# A nanobody against PqqD

The surface we are looking at belongs to PqqD, a small bacterial protein involved in pyrroloquinoline quinone biosynthesis. Here strands meet helices, and hydrophobic side chains lie among acidic ones. Our structures and outcomes are all computed rather than measured, so take every effect on binding as a prediction.

Here is the target: MEPTDLKDLTFSKKEDFVTREIAGETIIVPIRKQAGDLESIYTLNELGTTIWGMIDGKTKVSKIIEAIHENYNTSRENAARDVVEFLQSLEEARLIQSSK

And here is our starting nanobody: QVQLQESGGGLVQAGGSLRLSCTTSGRTDDIHTVSWFRQAPGEEREFVGAITRRSGRTYYADSVKGRFTISRDNAKNTFYLQMNSLKTEDTAVYYCAANTNLMYSFNAEAYDYWGQGTQVTVSS

Here is the predicted structure of the unmutated complex.
């Protein structure tokens, strides 16, 4: 997927997980698993948690990239790479879907 | 690209302490999480604990909680595993691993970069 094509997309979270934010990080647990089973969970670091909070079915990827560029000491190119790679990882893990 | 090298392994008596180091080099600003794993002969790699590079938040496997502490020195690009109250069951090769993605799990397949390991042997 080209970066330009991606920038106009929005994503929404899938519903078969529970999440908990703890100390600026997010723990994502499939509904059929418990948080104590570390092999079955995903964890988002502080930056990932920030991006995760913007995945709401309404916010375009381009706006997410700008927000990261503006709020972190990073180039727009680095912000775009981090956001795109992260969204791809979430989609591969079936945690999000595009919502056009 | 990230390189990792463990050091500090050795022989120690049960009840003793040992501190492992994981020195990182290369594109270290790309590292978001460093984790420690261990592998006993004939067994799969087992998650020991993790630390986030920027915030320093830590996670531990139940088998080591209260005994092991992970810390970091970002100025030296080095991460530490302090192992106290060691048991013979802690005998293993210890590996550090780095994840350069904002999402991680405690599964070994989630880590792209690994050190070569350092042997820890706990005698009775």
């Amino acid at each position: 997927m080209e970066p330009t094509d991606l920038k106009d997309l929005t994503f929404s979270k899938k519903e078969d997980f529970v999440t908990r934010e703890i100390a600026g990080e997010t723990i994502i647990v499939p509904i059929r698993k418990q948080a104590g089973d570390l092999e079955s969970i995903y964890t988002l670091n502080e930056l990932g948690t920030t991006i995760w909070g913007m995945i709401d079915g309404k916010t375009k990827v381009s706006k997410i990239i700008e927000a990261i560029h503006e709020n972190y000491n990073t180039s727009r190119e680095n912000a775009a790479r981090d956001v795109v790679e992260f969204l791809q990882s979430l989609e591969e893990a079936r945690l999000i879907q595009s919502s056009k | 690209q990230v390189q990792l090298q463990e050091s500090g392994g050795g022989l120690v008596q049960a009840g003793g302490s040992l501190r492992l180091s994981c020195t990182t080099s290369g594109r270290t600003d790309d590292i978001h999480t460093v984790s420690w794993f261990r592998q006993a002969p004939g067994e799969e790699r087992e998650f020991v604990g993790a630390i986030t590079r920027r915030s320093g938040r830590t996670y531990y496997a139940d088998s080591v909680k209260g005994r092991f502490t992970i810390s970091r020195d970002n100025a030296k690009n080095t991460f530490y595993l302090q192992m106290n109250s060691l048991k013979t069951e802690d005998t293993a090769v210890y590996y550090c691993a780095a994840n350069t993605n904002l999402m991680y799990s405690f599964n070994a397949e989630a880590y792209d970069y690994w050190g070569q390991g350092t042997q820890v042997t706990v005698s009775s």

Numbering runs sequentially along each chain, without an antibody scheme. Replacements are always in the binder, and each mutant is built on, and compared with, the best so far, our working design.

Mutant 1. We begin with H32F/L102M/Y104F/N107R, the first in CDR1 and the others in CDR3. The starting nanobody has no reliable pose, so we have no old contacts to inspect. This mutant is predicted to bind more tightly and becomes the working design. F32 lies against target T43, L44 and N45, while M102 nestles among N45, L47, G48, I51, D82 and F86. M102 and F104 make backbone-to-backbone hydrogen bonds with target N45 and T43, respectively, and R107 grazes E39. Backbone pairing beside a buried methionine plausibly anchors the loop, though we cannot credit any single replacement.

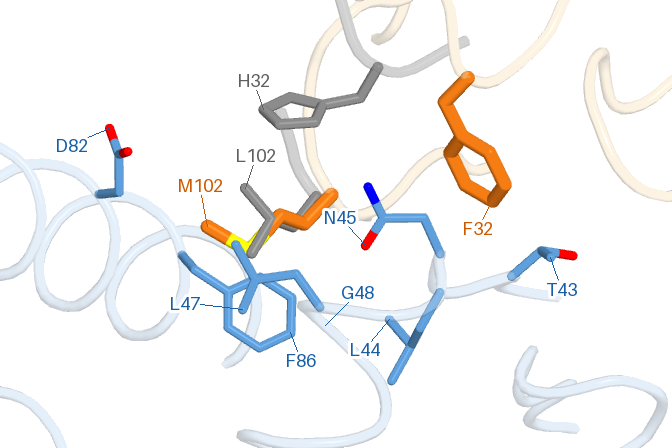
L102M and H32F, with old side chains gray and new ones orange, beside target T43, N45 and F86 in blue. The close-ups each come from a single predicted structure, whose polar contacts are dashed; the text follows the consensus of the predictions, so the two can differ.

Mutant 2. F106L shrinks a CDR3 side chain resting on target L38, E39 and I41. Against the working design, predicted binding is about equivalent, so we keep F106. Leucine retains only L38, suggesting that this hydrophobic contact is enough here.

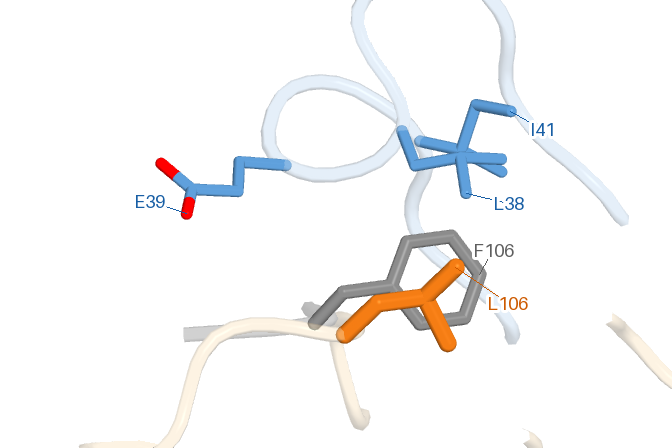
F106L beside target L38, E39 and I41.

Mutant 3. F32I/F104N removes the ring covering target T43, L44 and N45, along with the CDR3 ring on T43. The change greatly helps predicted binding, and we carry both replacements forward. I32 touches only N45, while N104 gives up the packing but keeps the backbone bond to T43. Reduced contact does not explain the gain, and this comparison cannot separate the replacements.

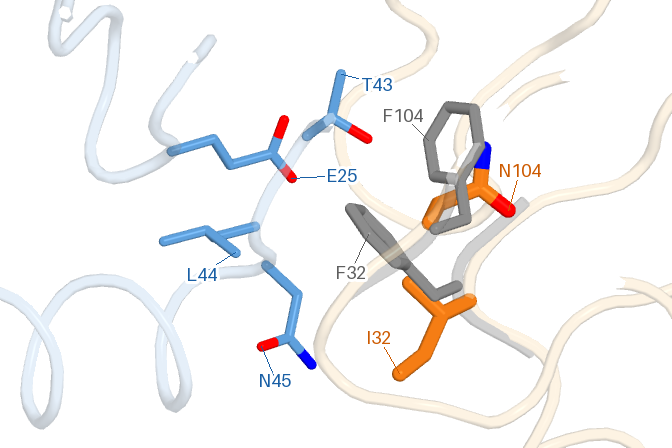
F32I and F104N near target T43, L44 and N45.

Mutant 4. Now take Y59F/F106G. Y59, in CDR2, leans on target L38 and T43, and F106 on L38 and I41. Relative to the working design, the pair greatly weakens the modelled association. No dependable pose emerges. Glycine removes a hydrophobic side chain and may loosen the loop, but the missing tyrosine hydroxyl could also matter.

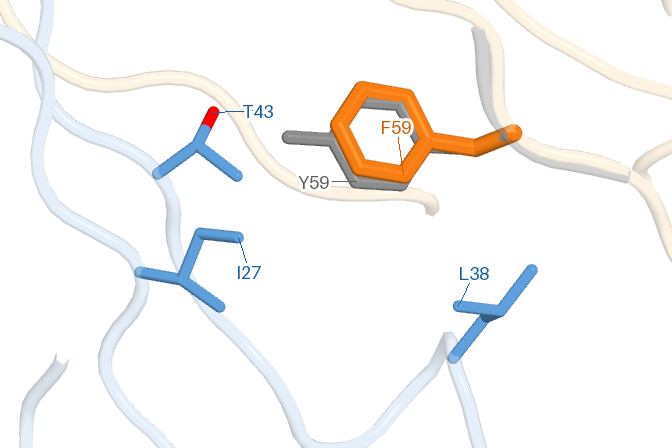
Y59F, laid onto the earlier pose, near target I27, L38 and T43.

Mutant 5. F106Y adds just a hydroxyl to the ring touching target L38 and I41. We drop this variant, as it is predicted to bind far worse. Its placement is uncertain, but since leucine is tolerated in mutant 2, we can infer that a polar tip, or its extra length, suits this greasy patch poorly.

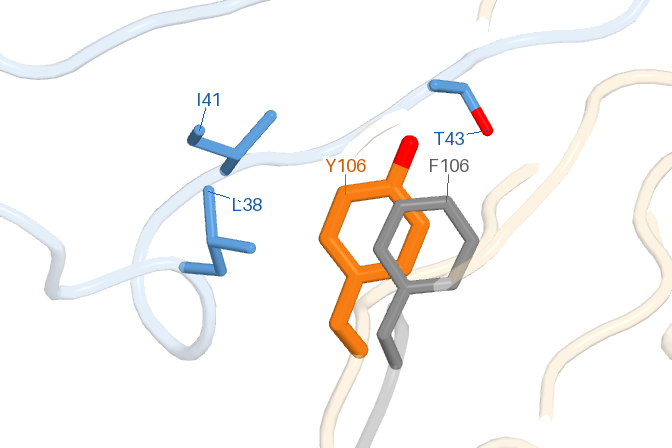
F106Y beside target L38, I41 and T43.

Mutant 6. M102K/M103L/N104Y/F106R rewrites the middle of CDR3. M102 fills the pocket by target L47 and F86, M103 meets Y42, L44, F86 and S89, N104 pairs with T43, and F106 covers L38 and I41. Grafting these replacements onto the working design greatly loosens its predicted grip. We get no trustworthy pose. Putting charges into hydrophobic sites is a likely cost, though none is tested alone.

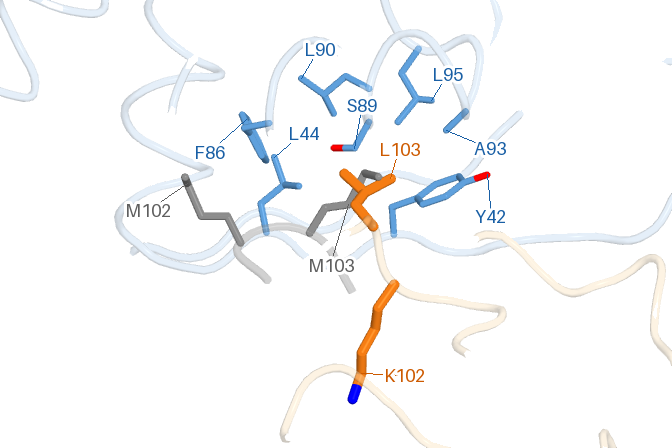
M103L and M102K with target Y42, L44, F86 and S89.

Mutant 7. In CDR2, R54D/Y59L replaces an arginine grazing target E46 and the tyrosine on L38 and T43. This mutant is expected to bind far more loosely. D54 makes no lasting contact, and L59 keeps only L38. Binder S55 loses its hydrogen bond to target E25 and R57 its packing on I22, although M103 gains L90. Repulsion from E46 and the lost ring could each contribute.

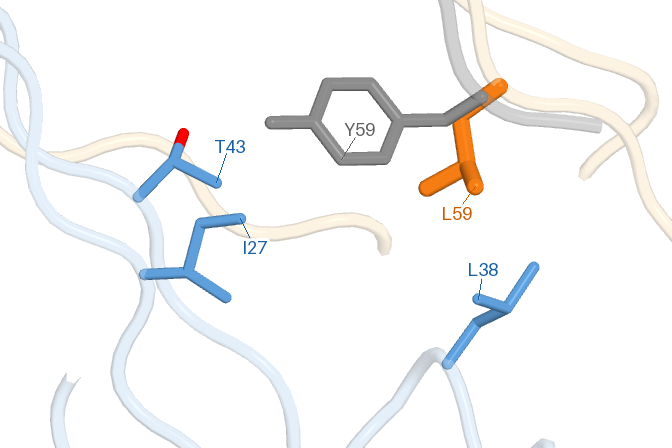
Y59L near target I27, L38 and T43.

Mutant 8. R107V replaces a CDR3 arginine that lies along target E39 and hydrogen-bonds to its backbone and to Y42. Compared with the working design, predicted binding is weaker. Valine still touches E39, but its side chain cannot donate hydrogen bonds, which probably accounts for the loss.

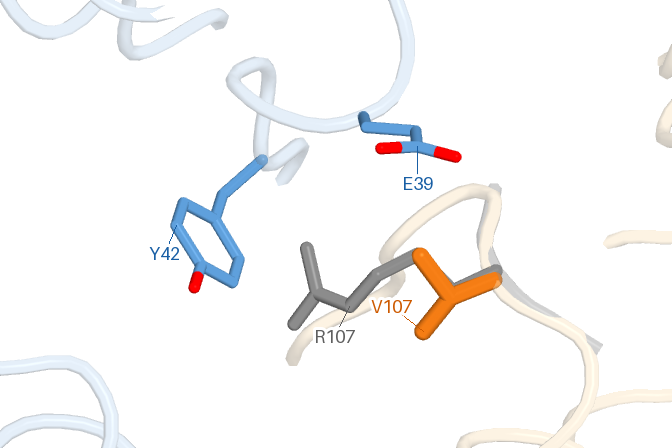
R107V beside target E39 and Y42.

Mutant 9. T52N/S55R/M102L/S105V spans CDR2 and CDR3. T52 brushes target E25, S55 hydrogen-bonds to it, M102 occupies its pocket, and S105 rests on target Y42. The change badly hurts computed binding, and the pose is unresolved. Branched side chains may fit poorly where flexible methionine and small serine sit, or the E25 bond may be missed.

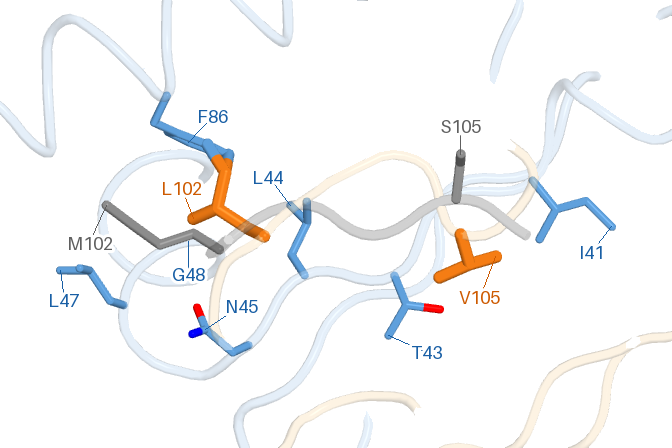
M102L and S105V near target I41, N45, L47 and F86.

Mutant 10. R57S shortens a CDR2 arginine that forms a salt bridge with target E25, lies against I22 and hydrogen-bonds to the I22 backbone. Relative to the working design, it sharply weakens the predicted association. Serine only skims I22. The binder also loses the S55 bond to E25, Y59 packing on T43 and M102 packing on I51, while M103 gains L90. In this pose, the arginine seems to steady the wider interface.

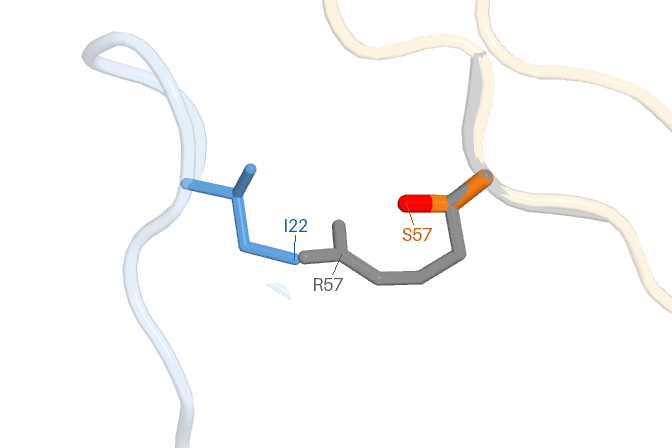
R57S beside target I22, with the old binder laid onto the new pose.

Mutant 11. R57H/M102T/N104P/F106L alters the residues holding target I22 and E25, the F86 pocket, the T43 backbone and the L38 patch, respectively. We set this variant aside, since predicted binding is far worse. It cannot be placed with confidence. Proline lacks the amide hydrogen used in backbone pairing, and threonine would fill less of the pocket, so both are suspects.

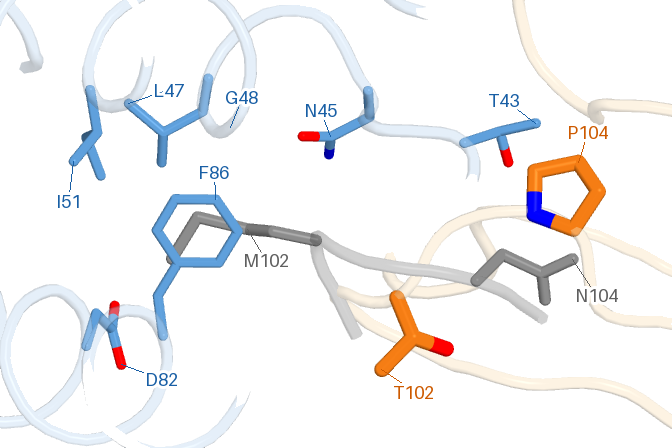
M102T and N104P, laid onto the earlier pose, with target T43, N45, I51 and F86.

Mutant 12. R57Y/S105V exchanges the arginine on target I22 and E25 and the serine on Y42. Adding this pair greatly loosens the working design's modelled grip, leaving no clear pose. Tyrosine cannot form the salt bridge, which may be reason enough, though valine could add crowding.

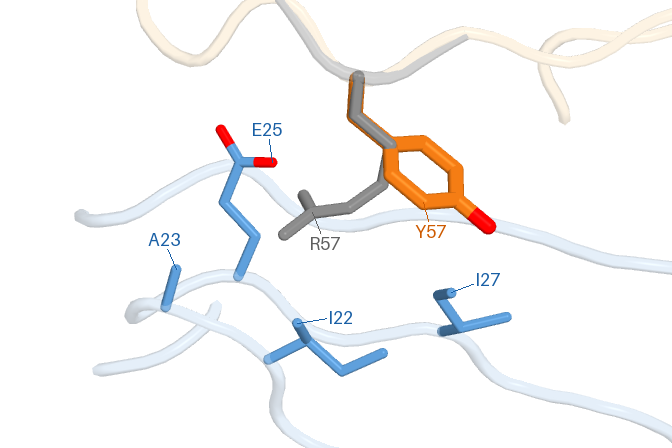
R57Y, laid onto the earlier pose, near target I22, E25 and I27.

Mutant 13. S55Y/R57Y puts rings in place of the CDR2 side chains bonded to target E25. The mutant is predicted to bind much more loosely. Without a settled pose, we can only infer that bulky, neutral tyrosines serve that carboxylate less well.

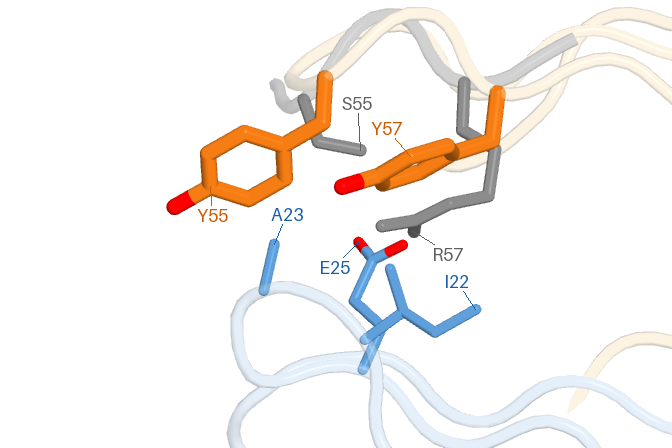
R57Y and S55Y near target I22, A23 and E25.

Mutant 14. I32F returns phenylalanine to CDR1, where isoleucine touches only target N45. Against the working design, predicted binding is far stronger, and we carry it forward. The ring again spans T43, L44 and N45, which probably outweighs binder Y59 leaving T43. Notice that we now differ from mutant 1 only by F104N, so that replacement appears to drive the gain in mutant 3, despite the isoleucine.

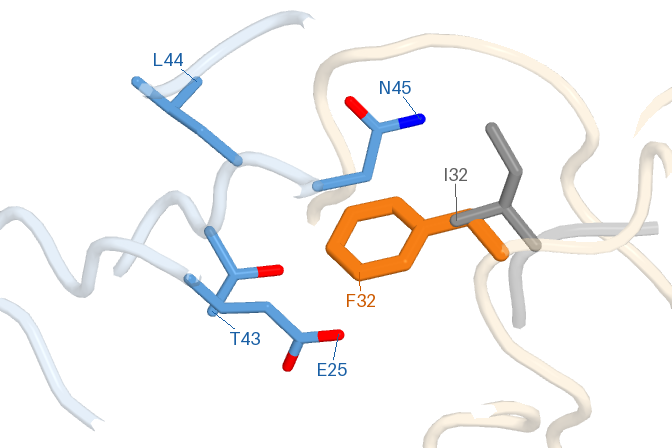
I32F beside target T43, L44 and N45.

Mutant 15. Consider F32S/T52N/R54N/F106L. In our new working design, F32 covers target T43 through N45, T52 brushes E25, R54 forms a salt bridge with E46, and F106 touches L38. The change severely hurts predicted binding. S32 hardly reaches N45, and N54 merely grazes E25 and E46. L106 keeps L38, N52 gains a hydrogen bond to E25, and M103 reaches L90, but these apparently cannot repay the lost ring and salt bridge.

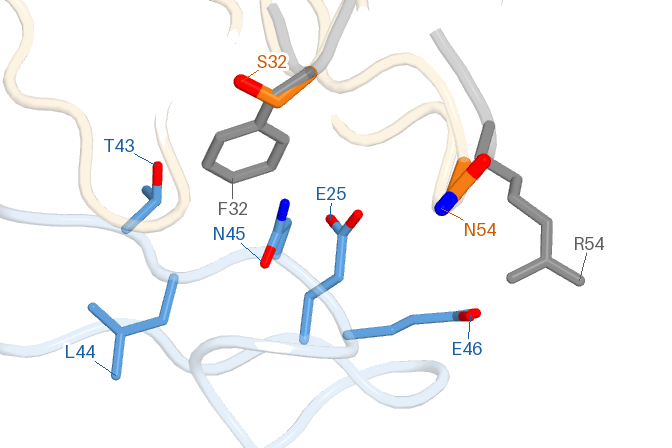
F32S and R54N with target E25, T43, N45 and E46.

Mutant 16. We revisit R57S, with the arginine now resting on target I27. Relative to the working design, it hardly alters the predicted association, so R57 stays. Serine lightly touches E25, and binder Y59 picks up I27. Unlike in mutant 10, the arginine has no salt bridge to lose, which probably explains why the same replacement fares so differently.

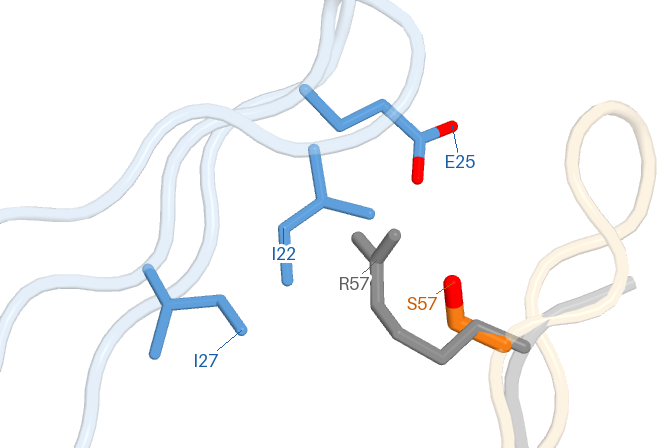
R57S near target I22, E25 and I27.

Mutant 17. T52N/S55N/S105Y/F106L changes the CDR2 pair at target E25 and the CDR3 residues on Y42 and L38. This variant goes too, with far worse computed binding and no convincing pose. Tyrosine may be too large for position 105, but we have no replacement there on its own to tell us.

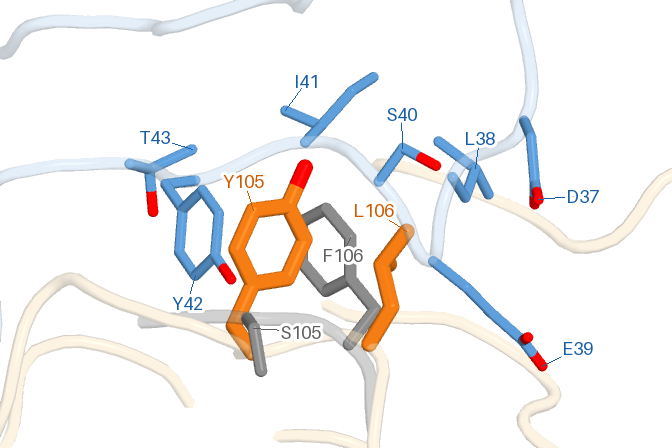
S105Y and F106L, laid onto the earlier pose, near target L38, I41 and Y42.

Mutant 18. M103I puts a branched side chain where CDR3 meets target Y42, L44 and S89. Grafting it onto the working design leaves the predicted grip essentially unchanged, and we keep methionine. Isoleucine holds Y42 and L44 but loses S89, suggesting that the hydrophobic contacts matter more.

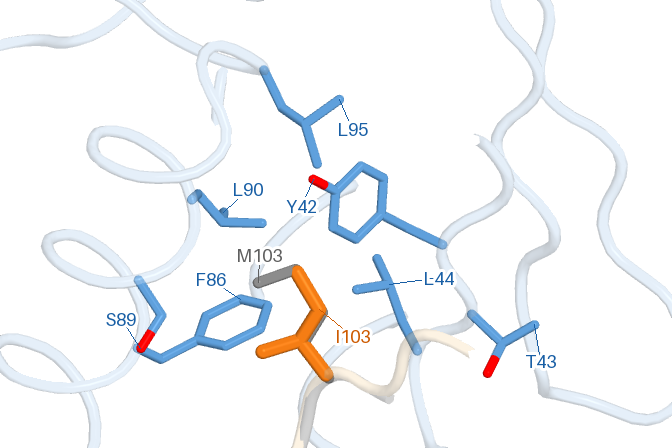
M103I among target Y42, L44, F86 and S89.

Our best design is therefore mutant 14, carrying H32F/L102M/Y104N/N107R. It has a confidently modelled interface and is predicted to bind far better than the start.

Here is its sequence: QVQLQESGGGLVQAGGSLRLSCTTSGRTDDIFTVSWFRQAPGEEREFVGAITRRSGRTYYADSVKGRFTISRDNAKNTFYLQMNSLKTEDTAVYYCAANTNMMNSFRAEAYDYWGQGTQVTVSS

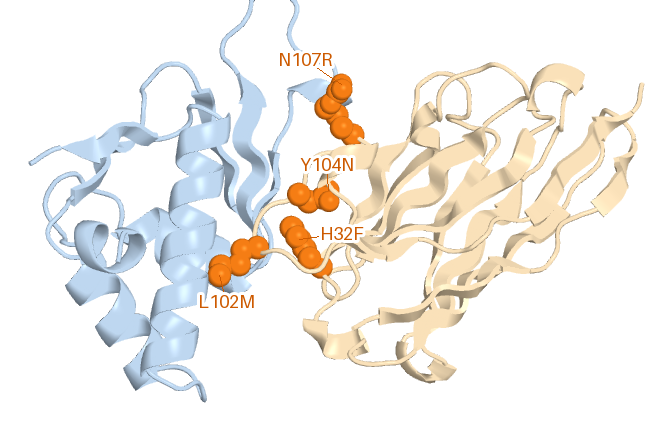
The whole final complex, with the target pale blue, the binder pale orange and side chains that differ from the start as orange spheres.

So what does this target want? The predictions favor a CDR3 whose backbone pairs with target T43 and N45, with methionine at 102 reaching between the helices and asparagine rather than phenylalanine at 104. They favor phenylalanine at binder 32, across target T43 through N45. Binder 103 and 106 suit hydrophobic side chains, with some freedom of shape, the former on target Y42 and L44 and the latter joining framework F47 on target L38.

Around that core, they favor arginine over valine at binder 107, and retain R54 opposite target E46, S55 at E25 and a small S105 on Y42, although those last three are tested only in combinations. The value of binder R57 depends on the pose. They argue against tyrosine at 106 and, less directly, against charges at the hydrophobic positions, proline in the paired backbone and bulky rings beside target E25.